Variants of a minibinder against a bacterial DUF1285 protein

The target was a bacterial DUF1285 domain-containing protein. Its site combined a helix, neighbouring strands and loops into a patch of aromatic and aliphatic side chains bordered by charged ones.

Target sequence: MESRDGTMNTHDENGKDYAELPEYIREIMEAGGGIEDIRLDADGNWFHNGESFVNERIIDFFNRSVDVTRDGTFVLRYAGFIYPITVEDAPVFVSGIIVKGFGVFEQVVLQLSLGTEERLAPHTLFYREKSGLYCYVREGKLLAKFRRSPSFQLLERLEESEDTFYISICGEKIVLTEKTGGDQGEGD

Starting binder sequence: NEKLREAANELRRYVKEFYDAGEIDSEKHDVAIEMIDFLEEDGTEVAAQRLQLVLDIYRASVAEGLTADEIMNRLLPALMAGLYELNADAHRQ

This is the structural model for those sequences.
């Protein structure tokens, strides 16, 4: 229960305080805290000051640590510390799905880059032209983007109606796109 | 290398001692162990230097009389900095 914290920057409220570290470490942390650009791009690749991450286990750790603060800032959260990051598109990725049951009893379990699993909330599914398939996870707090394989598994269900393209999933019909989009704008 | 392994093992022991004594929670323990594992598995000279630096921070903090919580508050960010140092273009040196 210490009142001063050389780790003030790790609380949601404050963000930064590297005091109490040896000067060499403090200088690195202060430079990182003030100028480090840790970035997650639209394809799920991590960068540090423009250089890509290559170590799979470190990438996995970063993927598992992504979170958002109450005020909407994306961060790496680990052991009570936070570090602000830049998220270009989605903070979370769906790496796989597991389908259980049928019809109205169907459940789709999302395997997330967070290292956790949770059930798909079907009504959060949406499609963004040129970007792909998305949903929300963690009770709507975090956008998740489907990777190619699970995206393909769901999009195989695509059906056409008079006005829309939709999928049937978890006993629901989920409209993904209108048929009168720009790609169809010649006839009507 | 042996120096890397020795540093990693020493740090794990210290973190475990804090945890076993009830002085830090399981999250701090588990995250620290995982970061130490990442650095050891990487195996580069940069990783070895980082682990040694973290050990130096530990030793200085003990000499200063800091509590386990205060020590971990210094160790965890230093370990995290090692992770993105490895990421940069830190090739083996």
């Amino acid at each position: 229960m210490e009142s001063r914290d050389g780790t003030m920057n790790t609380h949601d409220e404050n963000g930064k305080d590297y005091a109490e570290l040896p000067e060499y470490i403090r200088e690195i942390m202060e430079a990182g805290g003030g100028i480090e650009d840790i970035r997650l791009d639209a394809d799920g690749n991590w960068f540090h000051n423009g250089e890509s991450f290559v170590n799979e286990r470190i990438i996995d750790f970063f993927n598992r640590s992504v979170d958002v603060t109450r005020d909407g800032t994306f961060v790496l959260r680990y052991a009570g510390f936070i570090y602000p990051i830049t998220v270009e598109d989605a903070p979370v990725f769906v790496s796989g799905i597991i389908v259980k049951g049928f019809g109205v009893f169907e459940q789709v379990v999302l395997q997330l880059s967070l290292g956790t699993e949770e059930r798909l909330a079907p009504h959060t599914l949406f499609y963004r032209e040129k970007s792909g398939l998305y949903c929300y996870v963690r009770e709507g707090k975090l956008l998740a983007k489907f990777r190619r394989s699970p995206s393909f598994q769901l999009l195989e269900r695509l059906e056409e109606s008079e006005d829309t393209f939709y999928i049937s999933i978890c006993g629901e019909k989920i409209v993904l796109t209108e048929k009168t989009g720009g790609d169809q704008g010649e006839g009507d | 290398n042996e120096k890397l392994r020795e540093a990693a093992n020493e740090l794990r022991r210290y973190v475990k001692e804090f945890y076993d004594a009830g002085e830090i929670d399981s999250e701090k323990h588990d995250v620290a162990i995982e970061m130490i594992d990442f650095l050891e598995e990487d195996g580069t000279e940069v990783a070895a230097q980082r682990l040694q630096l973290v050990l130096d921070i530990y030793r200085a903090s003990v000499a200063e009389g800091l509590t386990a919580d205060e020590i971990m508050n210094r160790l965890l960010p230093a370990l995290m900095a090692g992770l993105y140092e490895l990421n940069a273009d830190a090739h083996r040196q």

All structures and outcomes here were computed, and none was tested at the bench. The 93-residue minibinder faced the site with helices 2 and 4. Each round mutated the template, meaning the best binder so far, and was judged against it.

Round 1 put valine in place of both Glu27, which hydrogen-bonded to the backbone of target Ala79, and Leu53, in helix 3 with no lasting target contact. Predicted affinity fell. No reliable binding arrangement emerged, leaving the cause open.

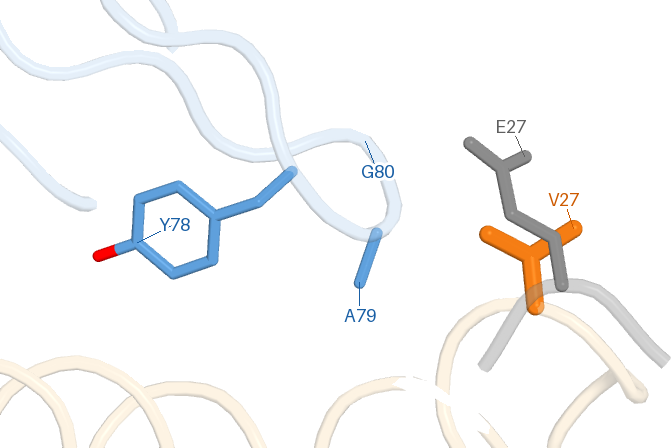
Valine in place of Glu27 near target Ala79, with the old side chain gray, the new one orange and target residues blue. These views use one predicted model apiece and draw its polar contacts as dashes; the text goes by what most predictions agree on, which may be fewer bonds.

Round 2 tried tryptophan in place of Glu41, salt-bridged to target Arg57, and isoleucine in place of Pro77, which rested on target Phe81. Predicted affinity was essentially unchanged, and the template stayed. In a shifted pose, Trp41 lay against target Arg57 and Ile77 against target Tyr24, so new contacts may have offset lost ones.

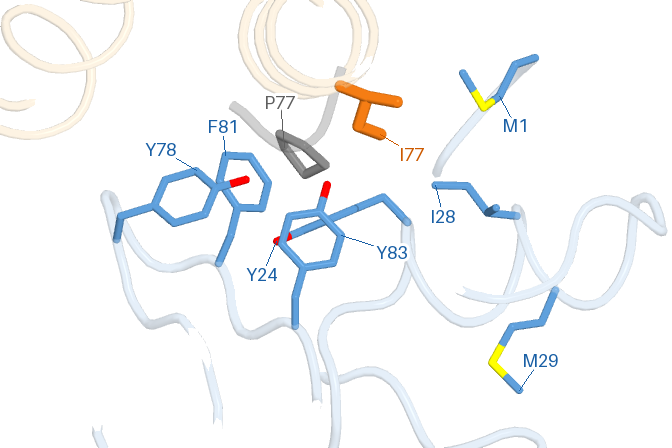
Isoleucine in place of Pro77, with target Tyr24 and Phe81.

Round 3 had leucine in place of Glu27, beside target Ala79, and alanine in place of Asn73, against target Phe81. The pair was predicted to weaken binding. Both kept their neighbours as the binder moved, but leucine could not make glutamate's hydrogen bond, a possible cost.

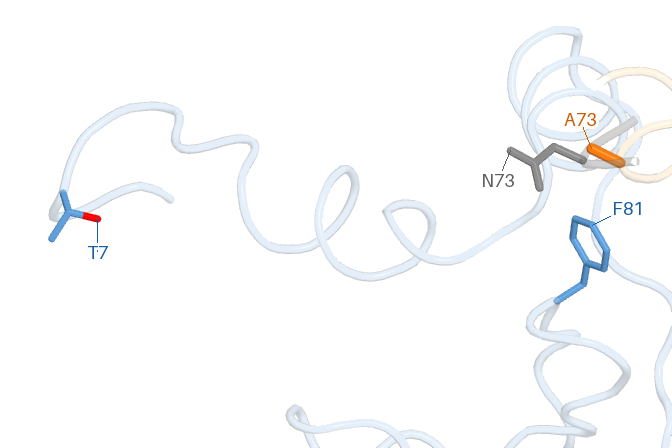
Alanine in place of Asn73, with target Thr7 and Phe81.

Round 4 set isoleucine in place of Arg50, a helix 3 residue without a regular target partner, and tyrosine in place of Glu70, salt-bridged to target Arg4. This was expected to reduce affinity. The pose changed and Tyr70 only grazed target His11 and Asp12, perhaps a poor exchange for a charge pair.

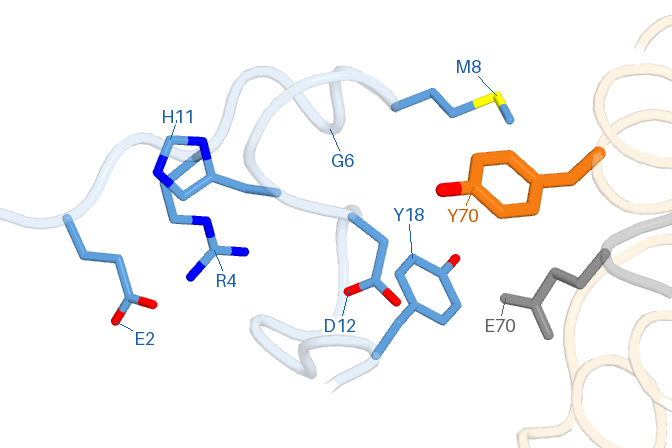
Tyrosine in place of Glu70, with target Arg4, His11 and Asp12.

Round 5 put isoleucine in place of Phe38, which lay in helix 2 against target Arg57, Ile58 and Phe61. Predicted affinity rose sharply, and this became the template. Ile38 kept the first two contacts in a shifted pose. The smaller hydrophobic side chain probably let the binder sit better against the target helix.

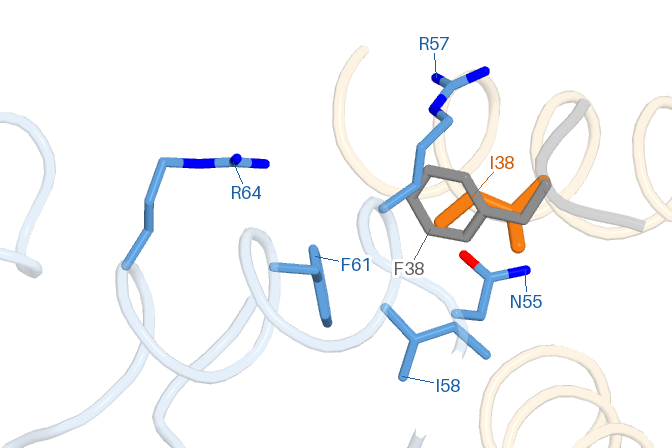
Isoleucine in place of Phe38, with target Arg57, Ile58 and Phe61.

Round 6 combined methionine in place of Lys28, which skimmed target Ala79, with asparagine in place of Tyr84, which contacted target Glu36, Ile38, His48 and Phe62. The pair was predicted to improve binding and was carried forward. Met28 made only glancing contacts, while Asn84 touched target Ile38 and hydrogen-bonded to target Tyr83 and, through its own backbone, target His48. Those bonds may have helped, but neither mutation was tested alone.

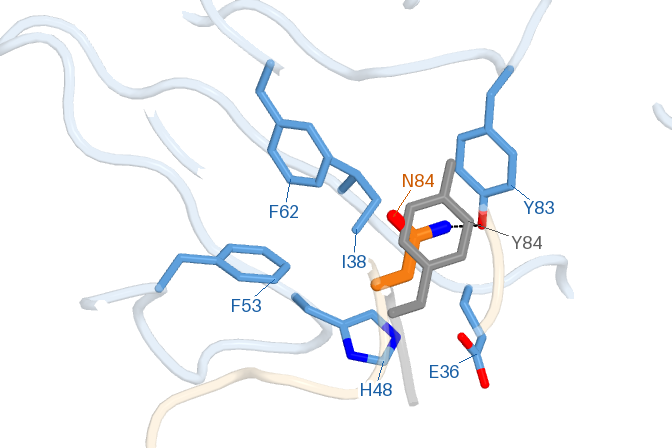
Asparagine in place of Tyr84, with target Ile38, His48 and Tyr83.

Round 7 tried leucine in place of Val31, nestled among target Phe61, Tyr78 and Ala79, and valine in place of Glu34, which touched target Phe61 and paired with target Arg64, near the like-charged target Asp60. Predicted affinity fell steeply. The binder could not be placed with confidence, so crowding and a lost salt bridge were only possible explanations.

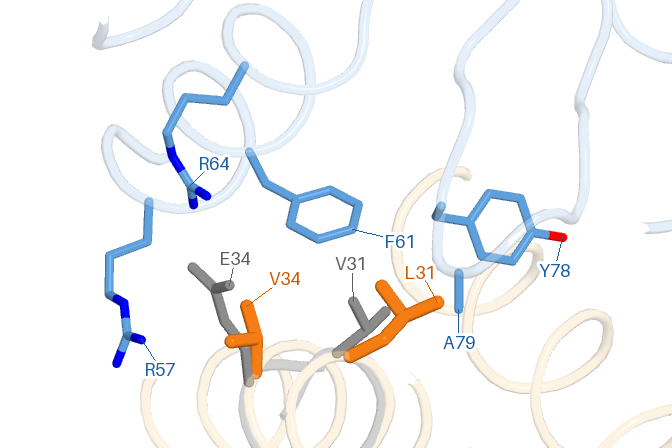
Leucine in place of Val31 and valine in place of Glu34, overlaid on the earlier pose, with target Phe61, Arg64 and Tyr78.

Round 8 had glutamine in place of Glu41, the charge partner of target Arg57, and alanine in place of Leu86, which leaned on target Ile58. These were predicted to diminish binding. The binder moved, Gln41 hydrogen-bonded to the arginine, and Ala86 lost contact. Either the missing charge or the reduced packing could have been responsible.

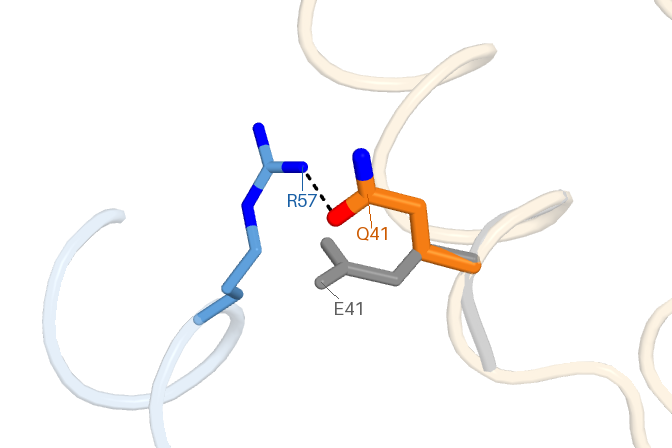
Glutamine in place of Glu41 beside target Arg57, with the old binder overlaid on the new pose.

Round 9 put phenylalanine in place of Met80, which touched target Leu76 and Tyr78, and tyrosine back in place of Asn84, bonded to target His48 and Tyr83. This was predicted to boost binding, and both joined the template. Phe80 reached target Ile38, Phe61, Phe62, Leu76, Tyr78 and Tyr83, apparently filling a hydrophobic pocket between helix and strands. Tyr84 kept the backbone bond and lay against target Glu36, His48, Phe53 and Tyr83, while binder His91 gained a hydrogen bond to target Glu51.

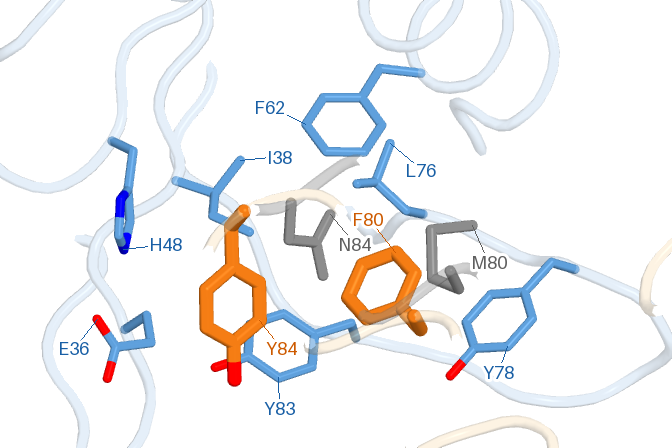
Phenylalanine in place of Met80 and tyrosine in place of Asn84, with target His48, Phe62, Tyr78 and Tyr83.

Round 10 set leucine in place of Glu27, against target Ala79, and glutamine in place of Leu83, against target Ile58 and Phe61. The mutations were predicted to impair binding severely. No dependable pose was found, though a polar amide would plausibly suit that hydrophobic patch poorly.

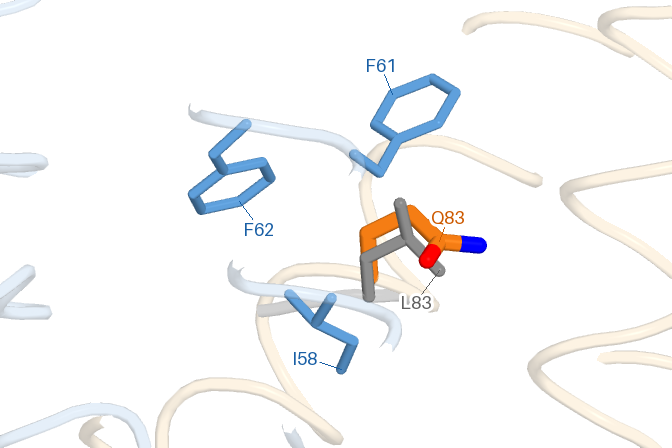
Glutamine in place of Leu83, overlaid on the earlier pose, with target Ile58, Phe61 and Phe62.

Round 11 tested methionine in place of Phe80, the pocket's occupant, on its own. Predicted affinity fell. The pose shifted and Met80 retained only target Phe62 and Tyr78, suggesting that the ring filled the space better than a flexible chain.

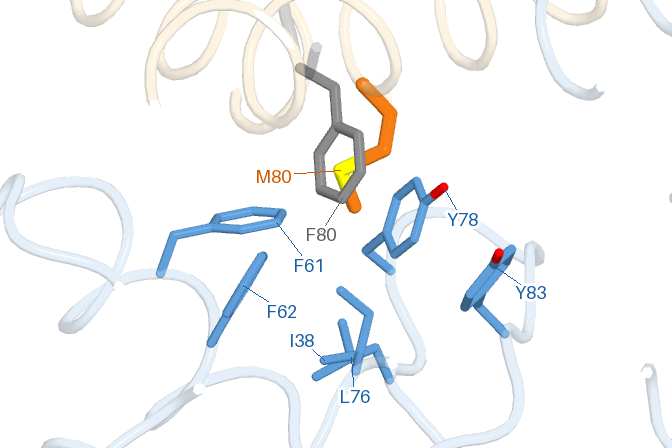
Methionine in place of Phe80, with target Phe61, Phe62 and Tyr78.

Round 12 tried methionine in place of Val31, among target Phe61, Tyr78 and Ala79, and tyrosine in place of Ala88, which brushed target His48. This was expected to reduce affinity. Both kept the same neighbours, so their contacts did not explain the result, although binder His91 lost its bond to target Glu51.

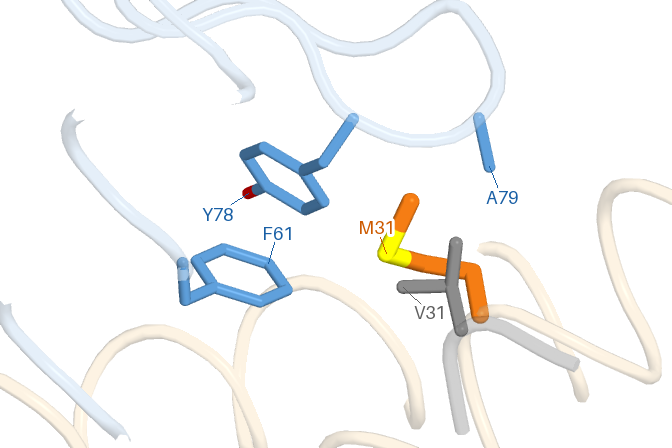
Methionine in place of Val31, with target Phe61, Tyr78 and Ala79.

Round 13 put leucine in place of Pro77, which sat on target Phe81. It was predicted to weaken binding. Leu77 found no stable partner, and binder Glu34 and Phe80 lost contact with target Phe61. Proline's compact ring may have helped seat helix 4.

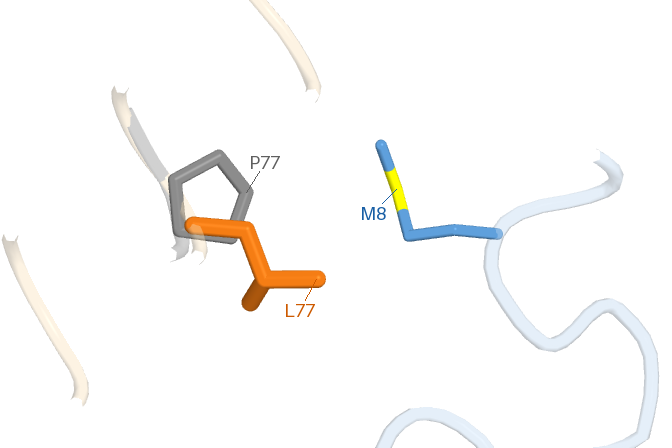
Leucine in place of Pro77, with target Met8 and the old binder overlaid on the new pose.

Round 14 combined isoleucine in place of binder Leu76, another neighbour of target Phe81, with methionine in place of Phe80 in the pocket. Predicted affinity fell. In an altered pose, Ile76 added target Tyr78, but Met80 reached only target Phe61, Phe62 and Tyr78. Given round 11, losing the ring could have been enough.

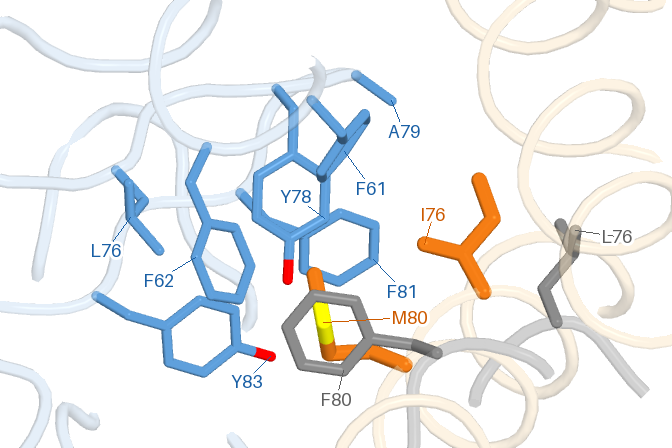
Methionine in place of Phe80 and isoleucine in place of binder Leu76, with target Phe61, Tyr78 and Phe81.

Round 15 had glycine in place of Ala88, in faint contact with target His48. Predicted affinity held about level, and the template was kept. Gly88 made no lasting contact, consistent with a peripheral position. Binder His91 again lost its bond to target Glu51, suggesting that this bond mattered little.

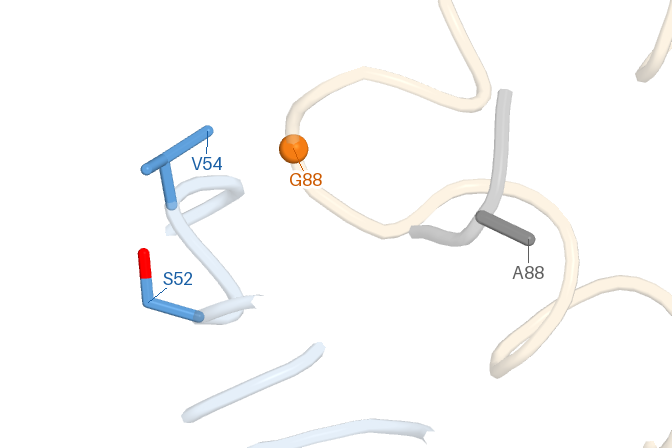
Glycine in place of Ala88, with target Ser52 and Val54 and the old binder overlaid on the new pose.

Round 16 set leucine in place of Val31, beside target Phe61, Tyr78 and Ala79, and threonine in place of Pro77, on target Phe81. The pair was predicted to diminish binding greatly. Leu31 kept valine's neighbours, whereas Thr77 left the phenylalanine and merely grazed target Ile28. Both extra bulk at position 31 and the lost proline contact may have contributed.

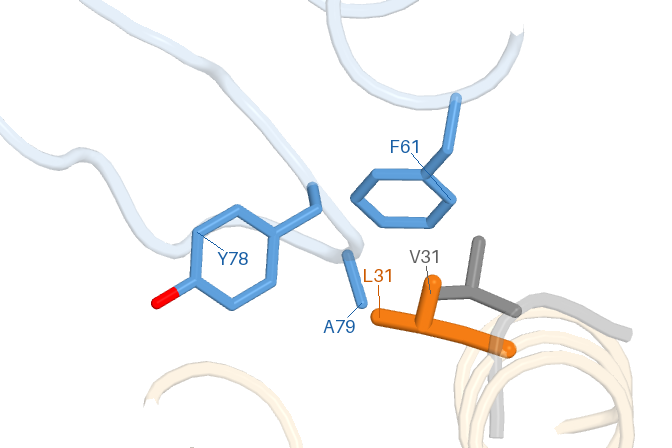
Leucine in place of Val31, with target Phe61, Tyr78 and Ala79.

Round 17 put glycine in place of binder Ile38, against target Arg57 and Ile58, and valine in place of Phe80 in the pocket. Predicted affinity fell markedly. The binder shifted, Gly38 scarcely reached target Arg57, and Val80 met only target Phe61 and Tyr78. Both sites were probably left underfilled.

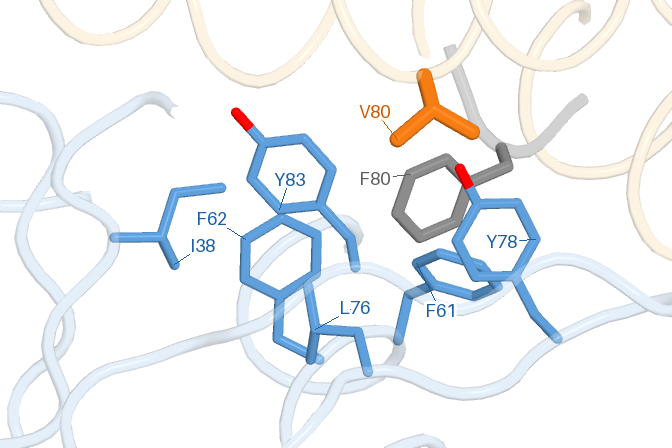
Valine in place of Phe80, with target Phe61, Phe62 and Tyr78.

Round 18 tried glutamine in place of Asn87, which rested on target Phe53. Predicted affinity was about the same, so the template stood. Gln87 kept that contact and hydrogen-bonded to the backbone of target Val54, perhaps only replacing a bond to water.

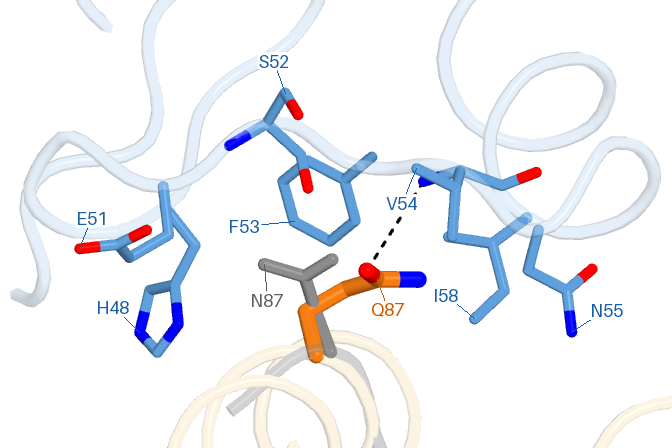
Glutamine in place of Asn87, with target Phe53 and Val54.

The best design was the round 9 template, with methionine in place of Lys28, isoleucine in place of Phe38 and phenylalanine in place of Met80. Together these were predicted to strengthen binding greatly over the start, and the interface was modelled with confidence.

Final binder sequence: NEKLREAANELRRYVKEFYDAGEIDSEMHDVAIEMIDILEEDGTEVAAQRLQLVLDIYRASVAEGLTADEIMNRLLPALFAGLYELNADAHRQ

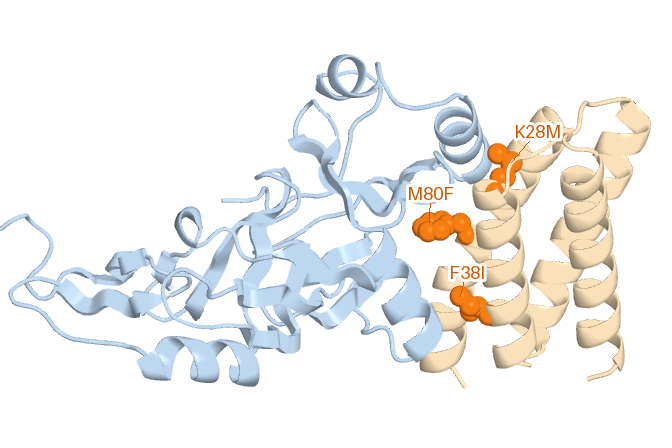
The final complex, with the target pale blue, the binder pale orange and side chains that differ from the start as orange spheres.

The predictions favored a hydrophobic core with side chains sized to each spot. The clearest preferences were for binder Phe80 in the aromatic pocket, isoleucine over phenylalanine at binder position 38 against target Arg57 and Ile58, and Pro77 against target Phe81. Paired mutations gave less direct support for a small Val31 and for Leu83 and Leu86 over target Ile58. Around this core, the favored binder kept Glu34 and Glu41 opposite target Arg64 and Arg57, and Glu27 beside target Ala79. Binder position 84 appeared in templates as tyrosine or asparagine, while 87 and 88 tolerated small changes. The predictions argued against methionine or valine at 80 and leucine at 77 and, less certainly, against more bulk at 31, glycine at 38 or a polar side chain at 83.